Designing a minibinder against an XRE family regulator

The target is an XRE family transcriptional regulator from Sphingomonadales, possibly just one domain of it: MARYLRLDEAASELTKQLGANCKRRRDALGMSQAELAERSGVAASHISHIEHGTANPTLEVLENLAEGLQTTVIELLTIEKTPRIEQS

The starting binder has 72 residues: MSERTRRMLRAYIKGKLYPLASQTNLSEALKQRLIEERADRIMEGIPPITVHGLVAELAAFERLVYEVAANQ

In silico complex, binder last:
Amino acid sequence: MARYLRLDEAASELTKQLGANCKRRRDALGMSQAELAERSGVAASHISHIEHGTANPTLEVLENLAEGLQTTVIELLTIEKTPRIEQS
Amino acid sequence: MSERTRRMLRAYIKGKLYPLASQTNLSEALKQRLIEERADRIMEGIPPITVHGLVAELAAFERLVYEVAANQ
Repeated sequence: MARYLRLDEAASELTKQLGANCKRRRDALGMSQAELAERSGVAASHISHIEHGTANPTLEVLENLAEGLQTTVIELLTIEKTPRIEQS
Repeated sequence: MSERTRRMLRAYIKGKLYPLASQTNLSEALKQRLIEERADRIMEGIPPITVHGLVAELAAFERLVYEVAANQ
């Protein structure tokens, strides 16, 4: 099966990964969604939808989020393959 | 969008295009040409392109390389 023949599945996978990356970085910085909204200029409700994987943001919105999260658009779009959580 | 961010994004996009072309038996020269041309097209649509729009462009490229390979 070709990788992108099921467009809706591929799009959903990327938006869910984007949301996970955003939340992971925000948590690492100790930021609330409201604080990220202030830093990025992206509405807090939009941030919430992005983190839940239910939004379809433009790459311009992602650039604004990346700036607020002190990272890059590429880092937000990158699928993380290795868990970084240490054993307790 | 900064020029540095555009260069990084173009490299990222090419990294997504390469595996799709690699599934075919097209010559390396033709694969490279198709990858560069599609990357240029996608970059012309930024910044308004959405995440779903980017995935749609990757899907269109996959269809293209399979069609080209089938007709060689």

Nothing here is measured at the bench: the structures and all effects on binding are computed predictions.

The binder's Val51 and Val55 sit in its third helix, the first against target Leu14, Thr15 and Pro57, the second against target Tyr4, Leu7, Ala10 and Ala11. What would you anticipate from Val51 to Leu with Val55 to Ala?

A steep decline in predicted binding, so the starting design remains the incumbent, the best so far. Leu51 keeps the same partners, while Ala55 loses Tyr4 and Leu7. Crowding at 51 or lost packing at 55 could be responsible.

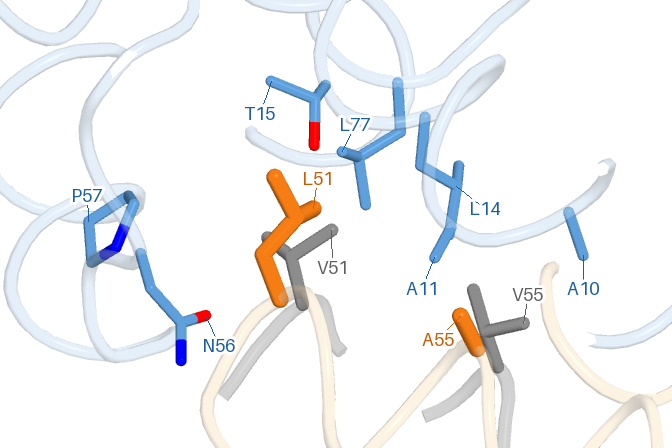
Val51 to Leu and Val55 to Ala, old side chains gray and new ones orange, with target residues including Ala10, Ala11, Leu14 and Pro57 in blue. The close-ups each come from a single predicted structure, whose polar contacts are dashed; the text follows the consensus of the predictions, so the two can differ.

Further along that helix, Leu58 touches target Tyr4, and Glu62 hydrogen-bonds to the backbone of target Arg3 and Tyr4. Is it true that Leu58 to Phe with Glu62 to Gln would impair recognition?

No, predicted recognition improves, and both substitutions are kept. Phe58 only grazes target Leu5, while Gln62 bonds to the backbone of Arg3 and Leu5 and rests against Tyr4. An amide can both donate and accept hydrogen bonds, which may suit this loop, but neither change is tested alone.

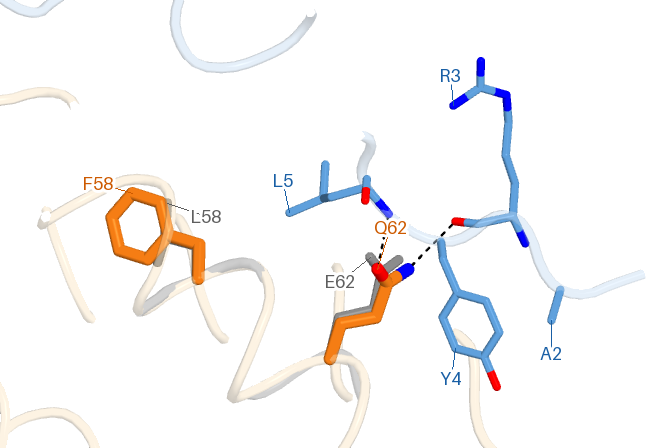
Leu58 to Phe and Glu62 to Gln beside target Ala2, Arg3, Tyr4 and Leu5.

Besides its packing, binder Val51 makes backbone hydrogen bonds to target Asn56 and Pro57. Would you class Val51 to Gln as affinity-enhancing, affinity-reducing or neutral?

Strongly affinity-reducing in the prediction, and it is dropped. The variant cannot be placed reliably on the target, so its contacts are unknown. Glutamine may be too long for this largely nonpolar spot.

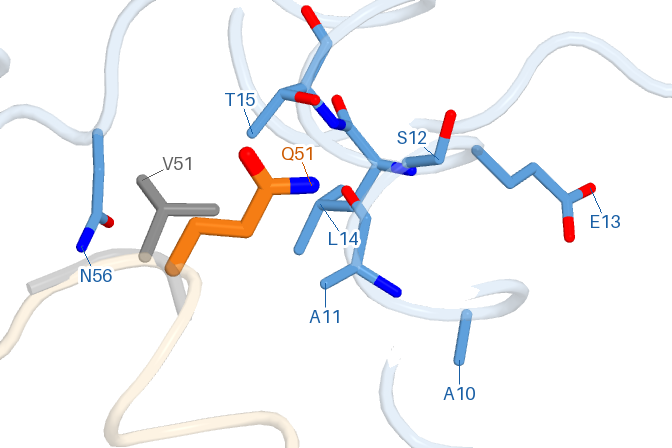
Val51 to Gln, laid onto the earlier design's pose, near target Ala11, Leu14, Thr15 and Asn56.

Tyr12, in the binder's first helix, lies against target Ile74 and Leu77, and His52, in its third, against target Ala11 and Asn56. Could you say whether Tyr12 to Leu with His52 to Asp gains or loses affinity?

It loses a great deal of predicted affinity, and the incumbent stays. Leu12 keeps both partners, but Asp52 loses Ala11 and the binder shifts. A partly buried charge may be costly, though the smaller side chain at 12 could also matter.

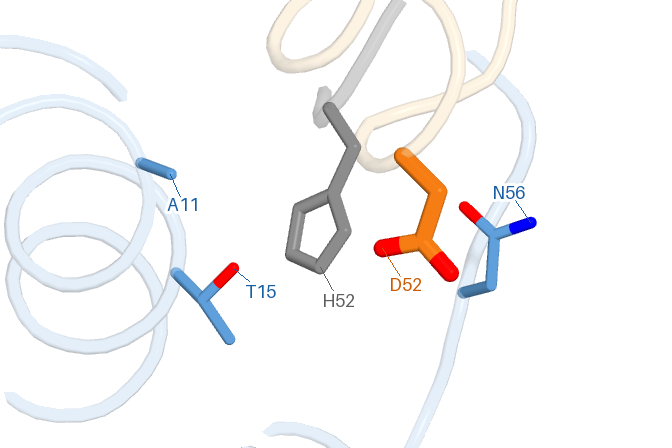
His52 to Asp with target Ala11, Thr15 and Asn56.

Binder Arg4, in the first helix, has no lasting target contact, while loop residue Ile46 touches target Leu59. Which way does binding move with Arg4 to Lys and Ile46 to Val?

Predicted binding stays about flat, and neither is kept. Neither new residue holds a contact, while binder Thr5 gains a hydrogen bond to target Glu63. The Ile46 contact seems dispensable or compensated.

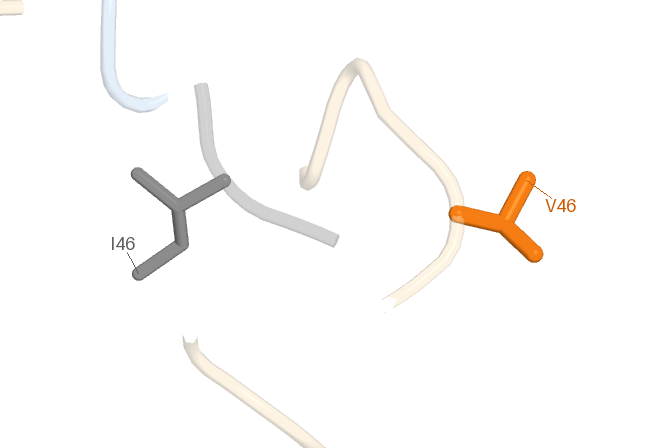
Ile46 to Val, with the old binder laid onto the new pose and no target residue near enough to draw.

In the binder's loops, Asn25 has no steady partner, and Ile49 meets target Leu59 through packing and a backbone hydrogen bond. Is Asn25 to Gly with Ile49 to Leu an upgrade or a downgrade?

A predicted upgrade, and the new incumbent. Leu49 keeps both interactions and Gly25 makes none. The bond from binder Thr5 to target Glu63 reappears, but it came without benefit last round, so the contacts leave this gain unexplained.

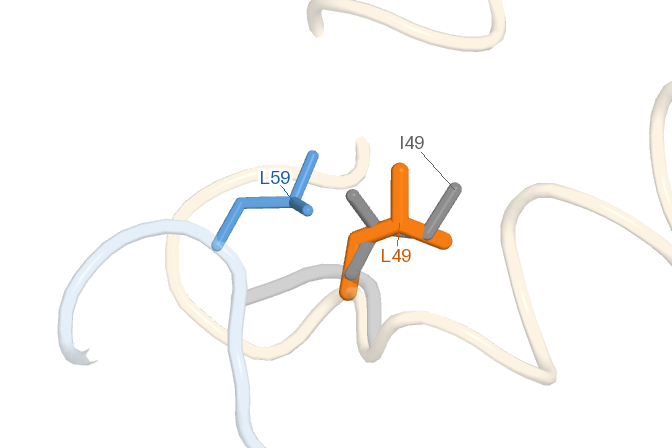
Ile49 to Leu beside target Leu59.

In the binder's third helix, Ala56 touches target Leu7 and Phe58 brushes target Leu5. What would you expect from Ala56 to Tyr with Phe58 to Asn?

A large decline in computed binding, so both are discarded. Tyr56 contacts target Leu7 and Ala11 and hydrogen-bonds to Asp8, but Asn58 has no stable partner and binder Gln62 loses its contacts. The bulky tyrosine may pry the helix away, or position 58 may need a hydrophobic residue.

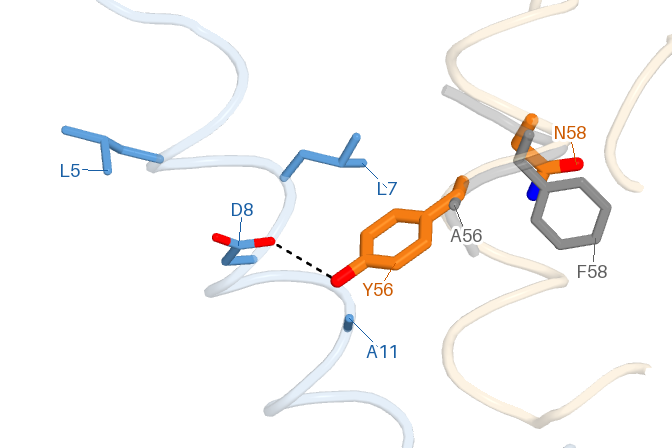
Ala56 to Tyr and Phe58 to Asn with target Leu5, Leu7, Asp8 and Ala11.

Binder loop residue Pro47 rests against target Glu60. Someone claims that Pro47 to Ala would impair recognition. True?

Not true: modelled recognition improves, and Ala47 joins the incumbent. It still touches Glu60 and adds a backbone-to-backbone hydrogen bond with it, although some packing is lost elsewhere. Alanine has the backbone NH that proline lacks, which plausibly explains the gain.

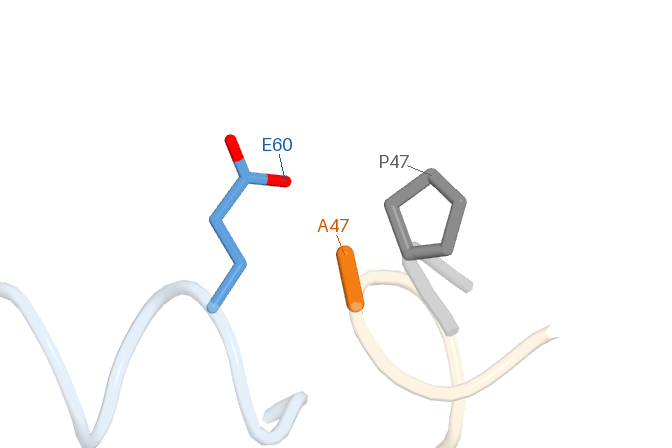
Pro47 to Ala beside target Glu60.

Binder Leu49 bonds to the backbone of target Leu59, and Tyr66, late in the third helix, skims target Tyr4. Is Leu49 to Met with Tyr66 to Leu enhancing, reducing or neutral?

Neutral for predicted affinity, so the incumbent stands. Leu66 grazes target Arg3, and Met49 preserves the backbone bond, which probably depends little on the side chain.

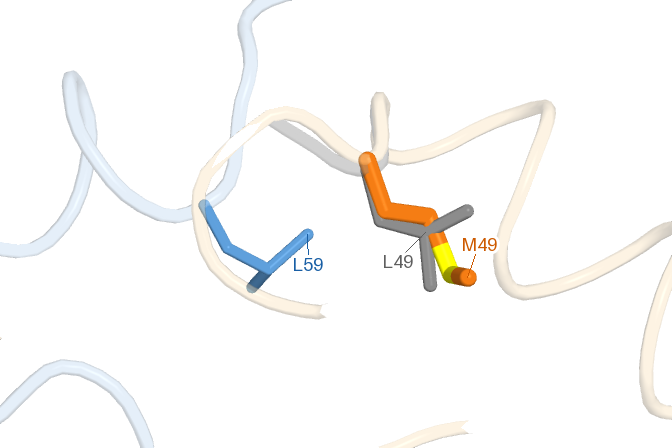
Leu49 to Met beside target Leu59.

Near the binder's amino terminus, Ser2 hydrogen-bonds to target Glu63 through both backbone and side chain. Can you tell whether Ser2 to Thr loses or gains affinity?

Neither, by the prediction, and serine stays. Threonine makes both bonds, presumably because it also carries a hydroxyl.

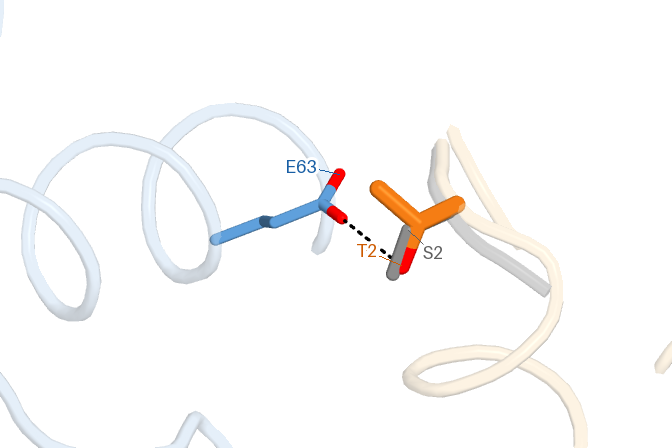
Ser2 to Thr beside target Glu63.

Binder Ser2 still holds target Glu63, and Val51 still nestles against target Leu14, Thr15 and Pro57. Where does binding go with Ser2 to Val and Val51 to Ala?

Essentially nowhere in the prediction, and neither is adopted. Both positions lose their side-chain contacts but keep their backbone bonds, while binder Val55 picks up Leu14. Position 51 appears to tolerate shrinking better than growing.

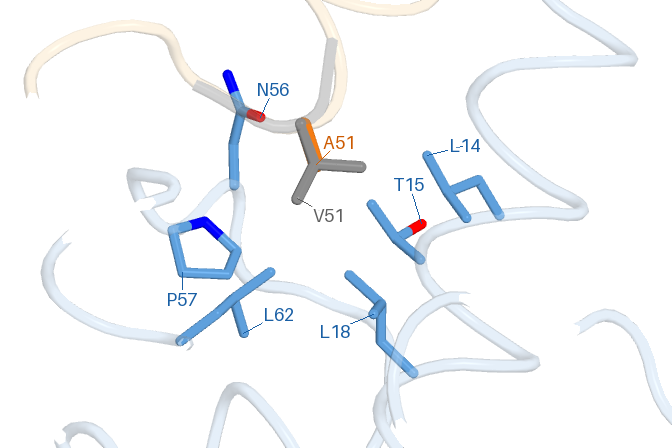
Val51 to Ala among target Leu14, Thr15, Asn56 and Pro57.

Binder Gln62 bonds to the backbone of target Arg3 and Leu5, and Tyr66 lightly meets target Tyr4. Would Gln62 to Phe with Tyr66 to Met be an upgrade or a downgrade?

A sideways move for computed binding, leaving the incumbent in place. Phe62 leans on Arg3 and Met66 just reaches it. The lost hydrogen bonds may be worth little, or the new packing may offset them.

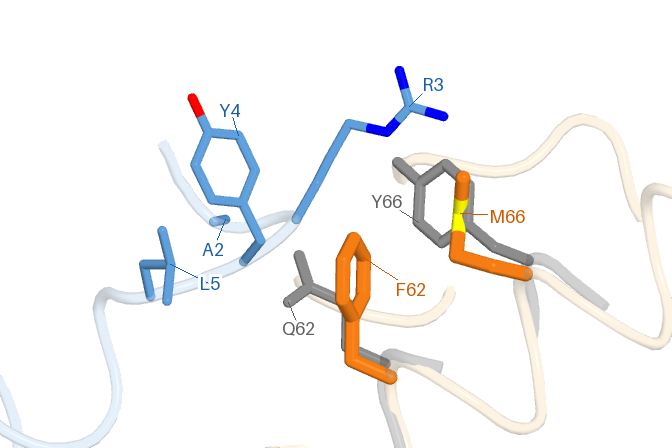
Gln62 to Phe and Tyr66 to Met with target Ala2, Arg3, Tyr4 and Leu5.

Gln62 to Ser, on its own, shortens the binder side chain that bonds to target Arg3 and Leu5. Would that impair recognition?

No, predicted recognition holds steady, and glutamine is retained. Ser62 makes only glancing contact with target Tyr4, suggesting that those hydrogen bonds contribute little.

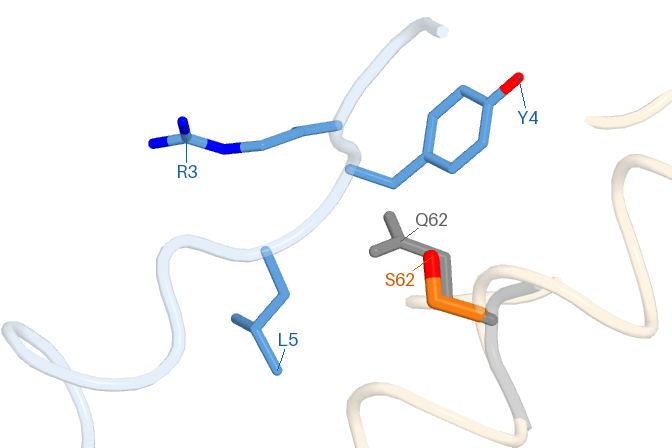
Gln62 to Ser with target Arg3, Tyr4 and Leu5.

Met8, in the binder's first helix, touches target Thr72 and Ile74, while binder Val51 touches target Leu14, Thr15 and Pro57. How would you classify Met8 to Glu with Val51 to Thr?

Neutral for modelled affinity, and neither is carried forward. Glu8 keeps Ile74, while Thr51 packs against Pro57 alone and adds a hydrogen bond to target Asn56. Threonine is about valine's size, consistent with a size limit here.

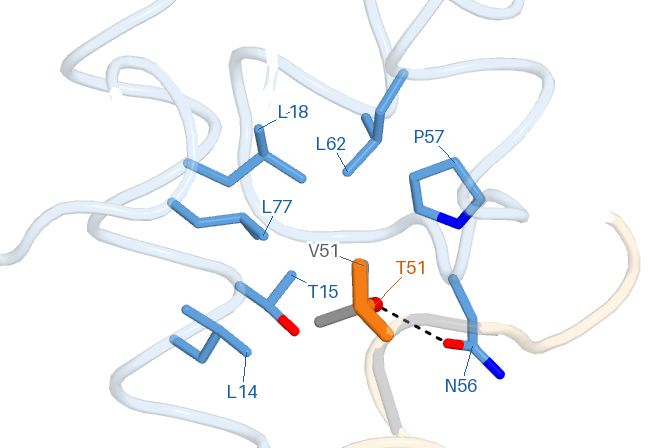
Val51 to Thr among target Leu14, Thr15, Asn56 and Pro57.

Binder loop residue Thr50 lies along target Asn56, Pro57 and Thr58, hydrogen-bonding to Asn56, and binder Tyr66 brushes target Tyr4. Does Thr50 to His with Tyr66 to Ile gain or lose affinity?

Neither is predicted, so the incumbent remains. His50 keeps the packing without the hydrogen bond, and Ile66 settles against target Ala2 and Tyr4. The effects may be small or may cancel.

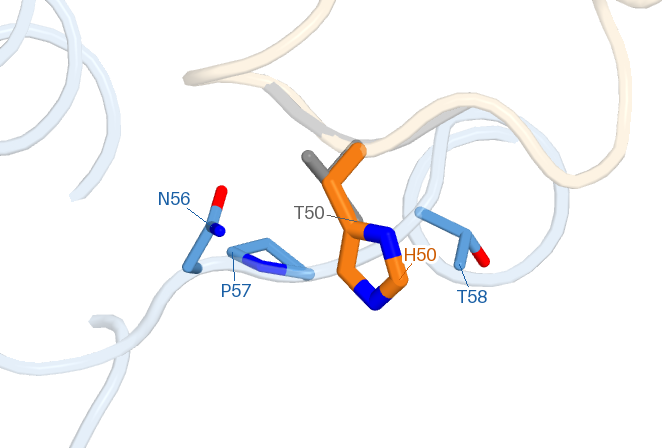
Thr50 to His with target Asn56, Pro57 and Thr58.

Ala59, in the binder's third helix, sits against target Leu5. Which direction does binding take with Ala59 to Ser?

Predicted binding stays level, and alanine is kept. Ser59 only skims target Leu5 and Leu7, and binder Ala56 loses Leu7. Serine is probably small enough to fit.

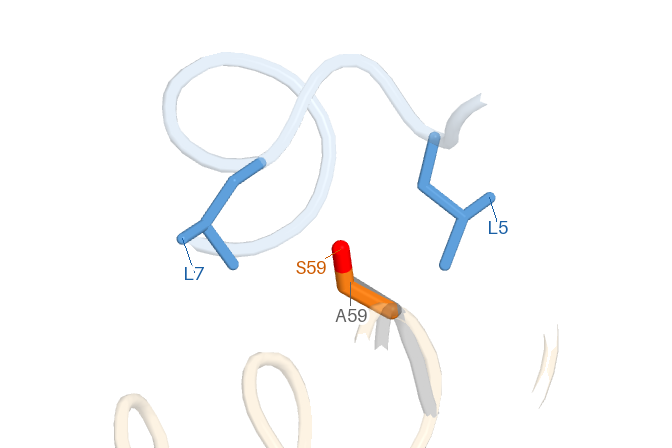
Ala59 to Ser with target Leu5 and Leu7.

The best design carries Asn25 to Gly, Pro47 to Ala, Ile49 to Leu, Leu58 to Phe and Glu62 to Gln. Its interface is modelled with confidence, and its predicted binding is far better than the starting design's.

Its sequence is: MSERTRRMLRAYIKGKLYPLASQTGLSEALKQRLIEERADRIMEGIAPLTVHGLVAEFAAFQRLVYEVAANQ

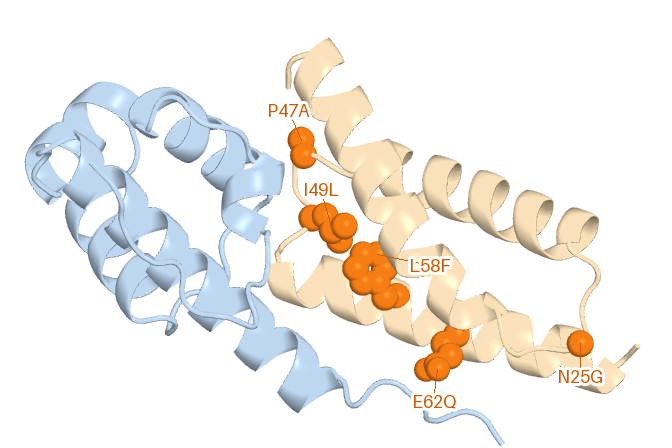
The whole final complex, target pale blue and binder pale orange, with side chains that differ from the start as orange spheres.

The predictions favor a binder whose backbone at 47, 49, 51 and 52 hydrogen-bonds to the target stretch from Asn56 to Glu60, with alanine preferred over proline at 47. They favor a small side chain at binder position 51, and keeping His52, Val55 and Ala56 against the target helix that includes Leu7 and Ala11. Binder Tyr12 covers target Ile74 and Leu77, and Phe58 with Gln62 is favored as a pair, as is Gly25 with Leu49.

Binder positions 2, 62 and 66 accept varied chemistry with little predicted effect. The predictions argue against glutamine at 51 and, less certainly because these come in pairs, against leucine at 51 with alanine at 55, leucine at 12 with aspartate at 52, and tyrosine at 56 with asparagine at 58.